The target is a LytR/AlgR family DNA-binding response regulator from Chitinophagaceae.

Target sequence: MIRCIAVDDEPWALALLSDYIRKVPFLQLELATGNPIEALQLVQNGQADLAFLDIQMPEITGMQFMKIIGNKCRVILTTAYSEYALDGYDFQVIDYLLKPISFDRFYKAALRAQEQLQPQPQIAAVIEKEKETTAPEYIFIKSDSRIVKVTLNELLYIEGLKDYIAVHTSKGKIIALENMKTMEAGLPAGRFMRVHKSYIVALEQISTIERNRIFIREASIPIGDTYRDPFFAAIQGRHFG

Starting minibinder sequence: MKKRPKELTEEHLRRLVDAIEDKDYEEIFEIVKEIFGSEKDAYAFLRFFGRTYLARGKFNVSEEELLELFKKF

All structures and binding outcomes here are computed predictions, not measurements.

Trial 1 makes the replacement E26A in binder helix 2, where Glu26 rests against target Ser102 and hydrogen-bonds to the Phe103 backbone. Against the starting design, the variant wins on predicted affinity by a wide margin and becomes the running best. Ala26 meets target Tyr20 and Lys23, and its backbone hydrogen-bonds to Asp19. Binder Asp24 gains a salt bridge to target Lys23 but nears the like-charged Asp19, while binder Tyr43 and Phe49 lose contacts with target Glu10 and Trp12, respectively. The smaller side chain may let helix 2 settle differently.

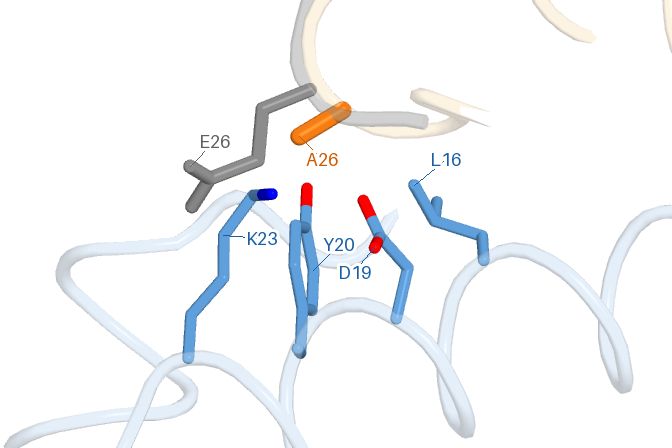
E26A near target Leu16, Asp19, Tyr20 and Lys23 (blue), with the old side chain gray, the new one orange and the old binder overlaid on the new pose. Only one of the repeated predictions is pictured each time, with dashes for its possible hydrogen bonds; the text counts only contacts that most of the models share.

Trial 2 combines E7S and F59W in binder loops with A44E in helix 3. None of the old residues consistently touches the target. Predicted binding after these replacements is reduced, and they are dropped. The new residues also lack stable contacts, so the interface does not explain the loss.

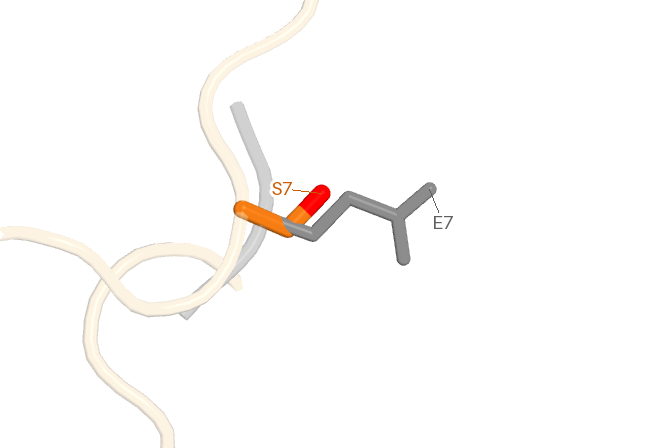
E7S, with no target residue near enough to draw.

Trial 3 introduces A26G, F29K, E39D and G50K. Binder Ala26 contacts target Asp19, Tyr20 and Lys23; Phe29 lies against target Trp12, Leu16 and Pro100; Glu39 meets target Pro100; and Gly50 grazes target Pro11 and Trp12. The set is predicted to make a much looser binder than the running best and is discarded. No reliable binding arrangement emerges. Placing lysines against nonpolar surface is one possible cause.

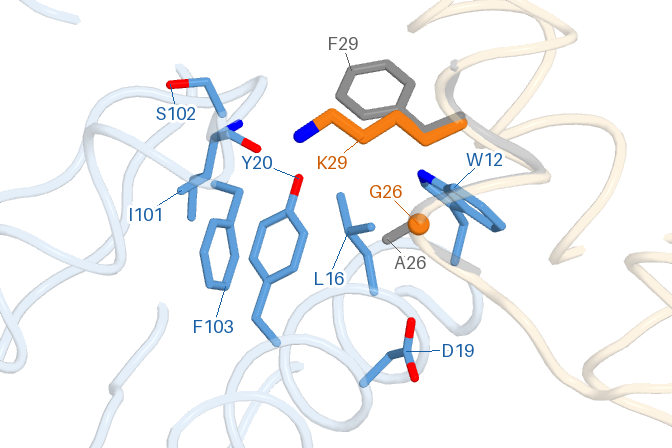
F29K and A26G overlaid on the earlier pose, near target Trp12, Leu16, Asp19 and Tyr20.

Trial 4 evaluates A26E, T52I, A55P and E63M. Binder Ala26 sits by target Asp19, Tyr20 and Lys23, and Ala55 in helix 3 brushes target Pro11. Binder Thr52 (helix 3) and Glu63 (helix 4) have no lasting target contact. The variant is computed to bind far more strongly than the running best and replaces it. The pose shifts: Glu26 regains target Ser102 and Phe103 and reaches Lys162, while binder Pro55 settles against target Pro11. Binder Glu21 gains a salt bridge to target Arg213 and Asp22 a hydrogen bond to target His196, and binder Asp24 leaves target Asp19 and Lys23. Since removing and restoring Glu26 both accompany gains, its value probably depends on context. Proline packing may help, but no replacement is isolated.

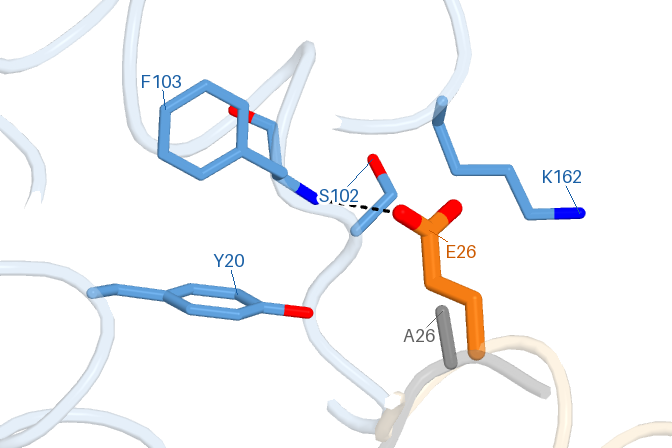
A26E near target Tyr20, Ser102, Phe103 and Lys162, with the old binder overlaid on the new pose.

Trial 5 makes V17A in binder helix 1, where Val17 has no persistent target contact. The replacement is predicted to strongly disfavor complex formation and is not kept. Ala17 makes no stable contact either, so any explanation is indirect: valine may support the binder's own fold.

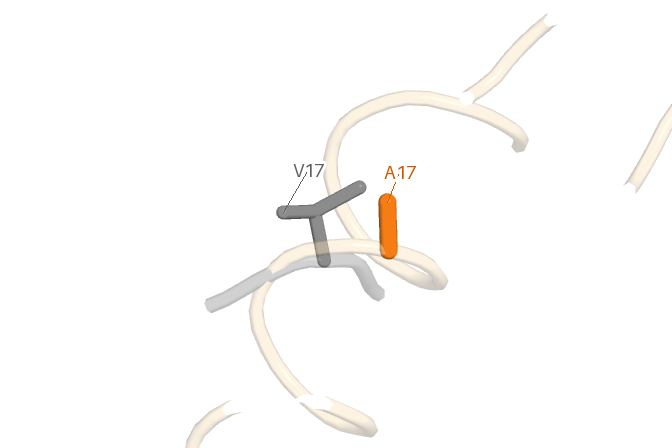
V17A, with no target residue within drawing range.

Trial 6 tests L54Q in binder helix 3, where Leu54 lies against target Pro11 and Trp12. Against the running best, the variant loses heavily on predicted affinity, and leucine stays. The binder cannot be placed with confidence. A polar amide probably suits these two rings less well than a hydrocarbon side chain does.

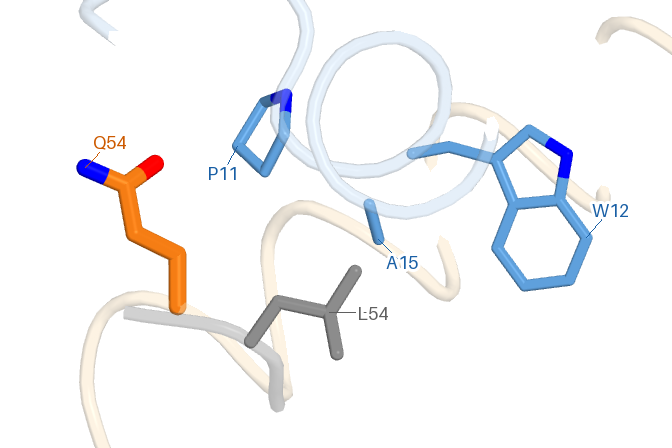
L54Q overlaid on the earlier pose, beside target Pro11, Trp12 and Ala15.

Trial 7 combines K23R, I28A and F59W. Binder Lys23, in a loop, only just reaches target Asp19, while binder Ile28 (helix 2) and Phe59 both touch target Trp12. Predicted binding after these replacements is improved, and all three are carried forward. Arg23 forms a salt bridge with target Asp19, Ala28 still touches target Trp12, and Trp59 meets target Ala15. Binder Tyr25 gains a hydrogen bond to the target Leu16 backbone, although the links to target Arg213 and His196 disappear. The new salt bridge may contribute, but credit cannot be divided, and F59W also appears in the losing set of trial 2.

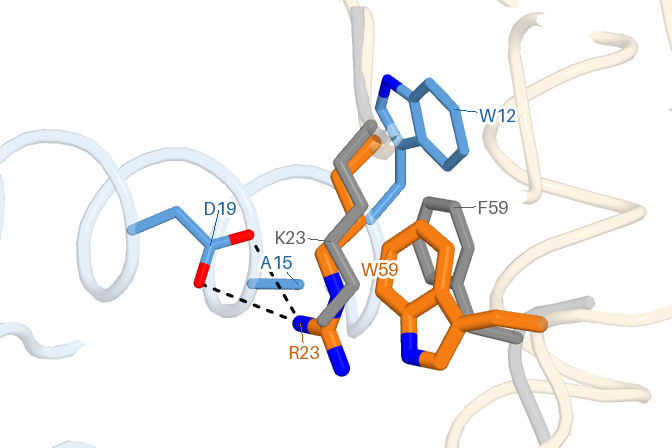
F59W and K23R with target Trp12, Ala15 and Asp19.

Trial 8 makes L54V, again replacing the binder leucine that covers target Pro11 and Trp12. This is expected to give a far looser binder than the running best, which stands. No dependable pose is found. Valine is nonpolar but shorter and less suited to helices, suggesting that hydrophobicity alone is insufficient here.

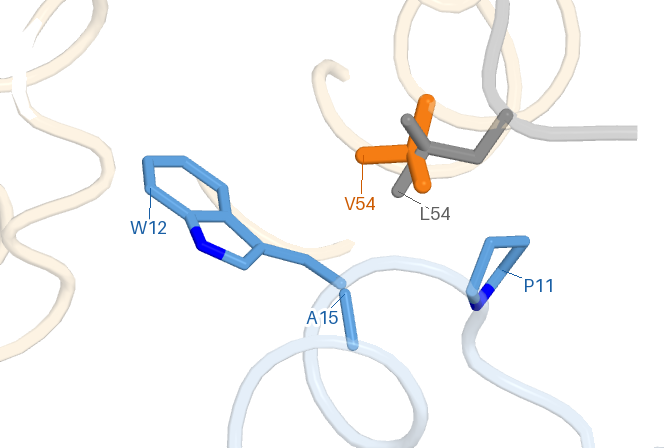
L54V beside target Pro11, Trp12 and Ala15.

Trial 9 evaluates Y25M, R47N and L54W. Binder Tyr25, in helix 2, lies across target Trp12, Ala15, Leu16, Asp19 and Tyr20, hydrogen-bonding to Asp19 and the Ala15 and Leu16 backbones. In helix 3, Arg47 forms a salt bridge with target Glu10, and Leu54 meets target Pro11 and Trp12. The variant is modelled to bind far more weakly than the running best and is set aside. Its placement is uncertain. Losing the tyrosine ring and hydroxyl, losing the charge pair, or crowding by tryptophan could each contribute.

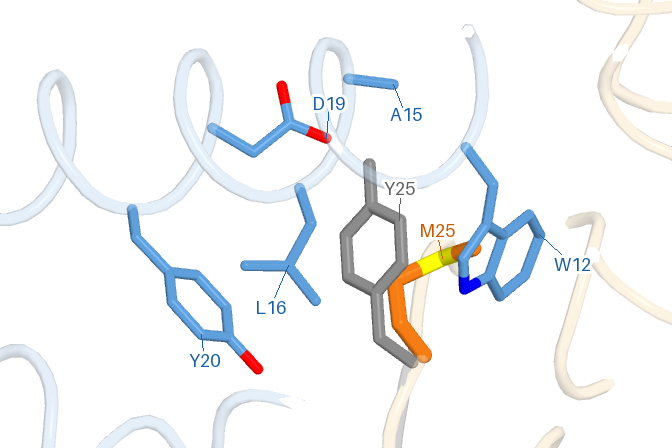
Y25M overlaid on the earlier pose, among target Trp12, Ala15, Leu16, Asp19 and Tyr20.

Trial 10 introduces E26Y, F29Y and R47D. Binder Glu26 touches target Ser102 and Lys162, Phe29 rests on target Pro100, and Arg47 pairs with target Glu10. The combination is predicted to sharply disfavor complex formation and is dropped. In a shifted pose, both new tyrosines touch target Pro100, and binder Asp47 sits beside target Glu10. Binder Arg51 gains a salt bridge to target Asp9, but binder Pro55 leaves target Pro11. Turning charge attraction into repulsion at Glu10 is a plausible, though unisolated, cause.

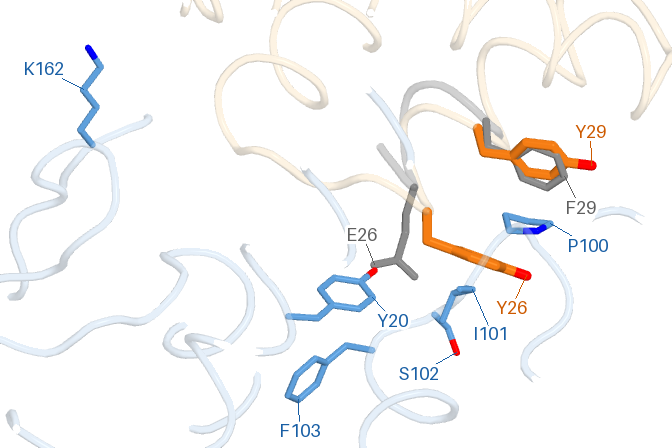
E26Y and F29Y near target Pro100, Ser102, Phe103 and Lys162.

Trial 11 tests E27K, R47K and R51K. Binder Glu27 skims target Lys162 and Lys197, Arg47 pairs with target Glu10, and Arg51 lightly contacts target Pro11. Against the running best, the variant loses by a wide margin on predicted affinity and is not retained. It has no well-defined pose. Binder Lys27 may repel the target lysines, and Lys47 may keep the charge without reproducing arginine's hydrogen-bonding geometry.

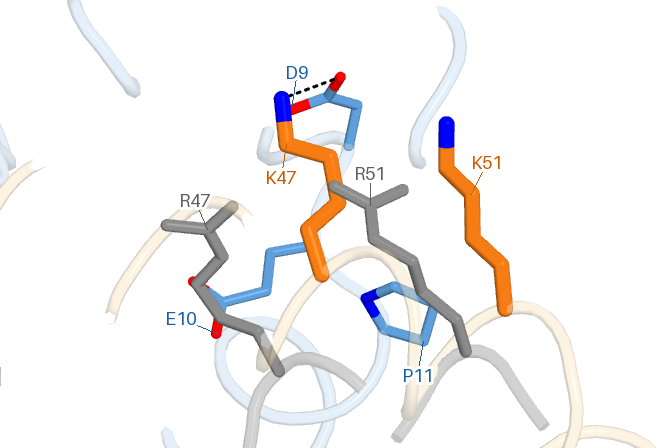
R47K and R51K with target Asp9, Glu10 and Pro11.

Trial 12 combines Y25T, E26Q, E27R and L46I. Binder Tyr25 spans the target helix from Trp12 to Tyr20, Glu26 meets target Ser102 and Lys162, Glu27 grazes target Lys162 and Lys197, and Leu46 in helix 3 touches target Trp12. Predicted binding after these replacements is greatly reduced, leaving the running best unchanged. No trustworthy contacts can be assigned. Threonine may be too small to stand in for tyrosine, and another positive charge near the target lysines may add to the cost.

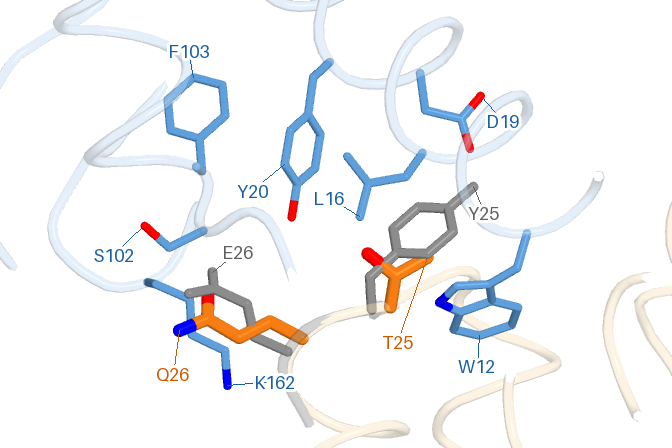
Y25T and E26Q overlaid on the earlier pose, near target Trp12, Asp19, Ser102 and Lys162.

Trial 13 makes Y25Q, F29Y and Y43F. Binder Tyr25 lies along the target's Trp12 helix, and Phe29 meets target Pro100. Binder Tyr43, in helix 3, hydrogen-bonds to target Glu10 and touches Lys99 and Pro100. The set is expected to make a much looser binder than the running best and is discarded. The complex is not reliably modelled. Removing the ring at position 25 or the hydroxyl at position 43 could matter, as could the added hydroxyl at position 29.

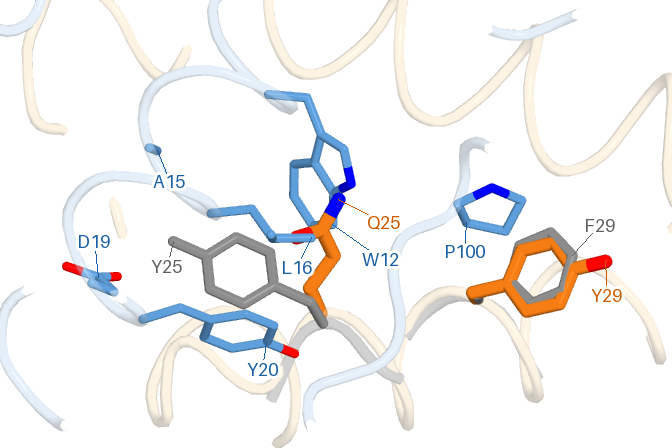
Y25Q and F29Y overlaid on the earlier pose, near target Trp12, Leu16, Asp19 and Pro100.

Trial 14 evaluates R23E, Y43F and R47H. Binder Arg23 pairs with target Asp19, while binder Tyr43 and Arg47 both engage target Glu10. The variant is computed to bind far more weakly than the running best and is rejected. No convincing pose results. Glu23 would face a like charge, phenylalanine lacks the hydroxyl, and histidine is mostly neutral, so a poorer match to both target carboxylates is a likely reason.

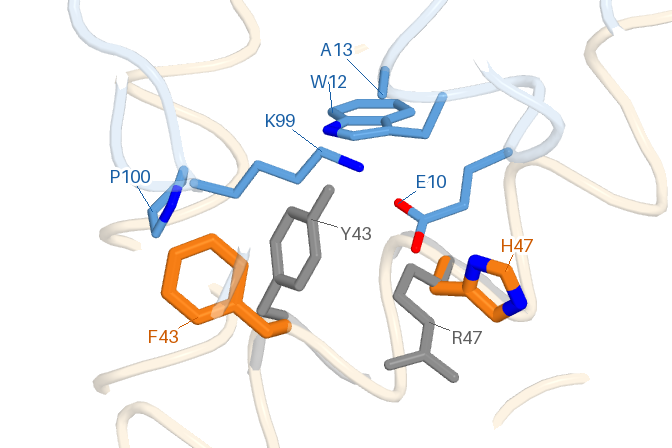
Y43F and R47H overlaid on the earlier pose, near target Glu10, Trp12, Lys99 and Pro100.

Trial 15 introduces D24T, E27N, Y43W and G50S. Binder Asp24 brushes target Lys197, Glu27 skims target Lys162 and Lys197, and Gly50 grazes target Pro11 and Trp12. Binder Tyr43 contacts target Glu10, Lys99 and Pro100. The replacements are predicted to strongly disfavor complex formation and are not kept. The binding geometry is unresolved. Tryptophan may fit poorly where tyrosine reaches Glu10, although removing two acids near target lysines or enlarging Gly50 could also be responsible.

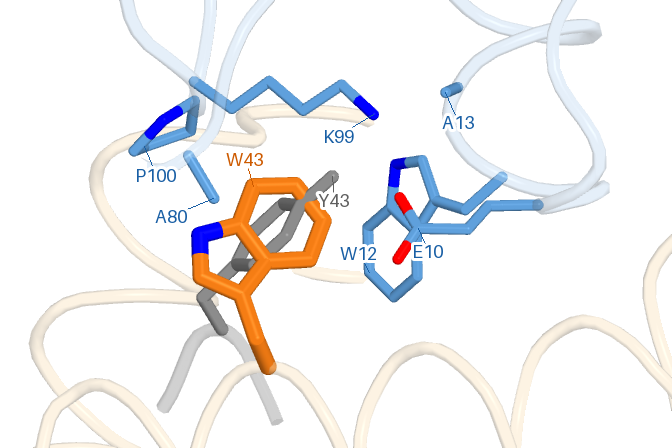
Y43W near target Glu10, Ala80, Lys99 and Pro100.

The overall best design comes from trial 7 and is predicted to bind far more strongly than the start. It carries K23R, I28A, T52I, A55P, F59W and E63M, with Glu26 restored.

Final sequence: MKKRPKELTEEHLRRLVDAIEDRDYEEAFEIVKEIFGSEKDAYAFLRFFGRIYLPRGKWNVSMEELLELFKKF

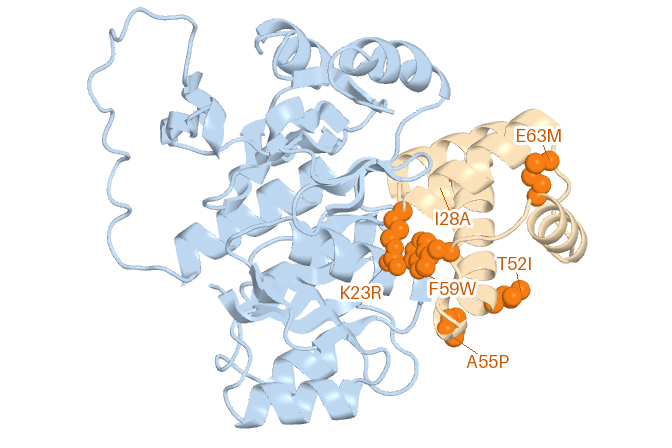
The whole final complex, with the target pale blue, the binder pale orange and side chains that differ from the start as orange spheres.

The predictions favor a binder that covers target Pro11 and Trp12 with nonpolar side chains, here Ala28, Leu46, Phe49, Leu54 and Pro55. Leucine at position 54 has the clearest support, since glutamine and valine each lose heavily on their own. Binder Tyr25 supplies an aromatic ring and hydrogen bonds along the target helix, while Phe29 and Trp59 cover target Pro100 and Ala15, respectively. Around this patch, the predictions favor positive charges and hydrogen-bond donors facing the acids: binder Arg23 for target Asp19, and binder Tyr43 and Arg47 for target Glu10. They also favor keeping binder Glu26 and Glu27 near target Lys162, although these aromatic and charge preferences rest on combined replacements. The changes to avoid appear to be like charges across the interface, polar or shorter side chains at binder position 54, loss of binder Tyr25 or Tyr43, and trimming binder Val17, which matters despite having no stable contact with the target.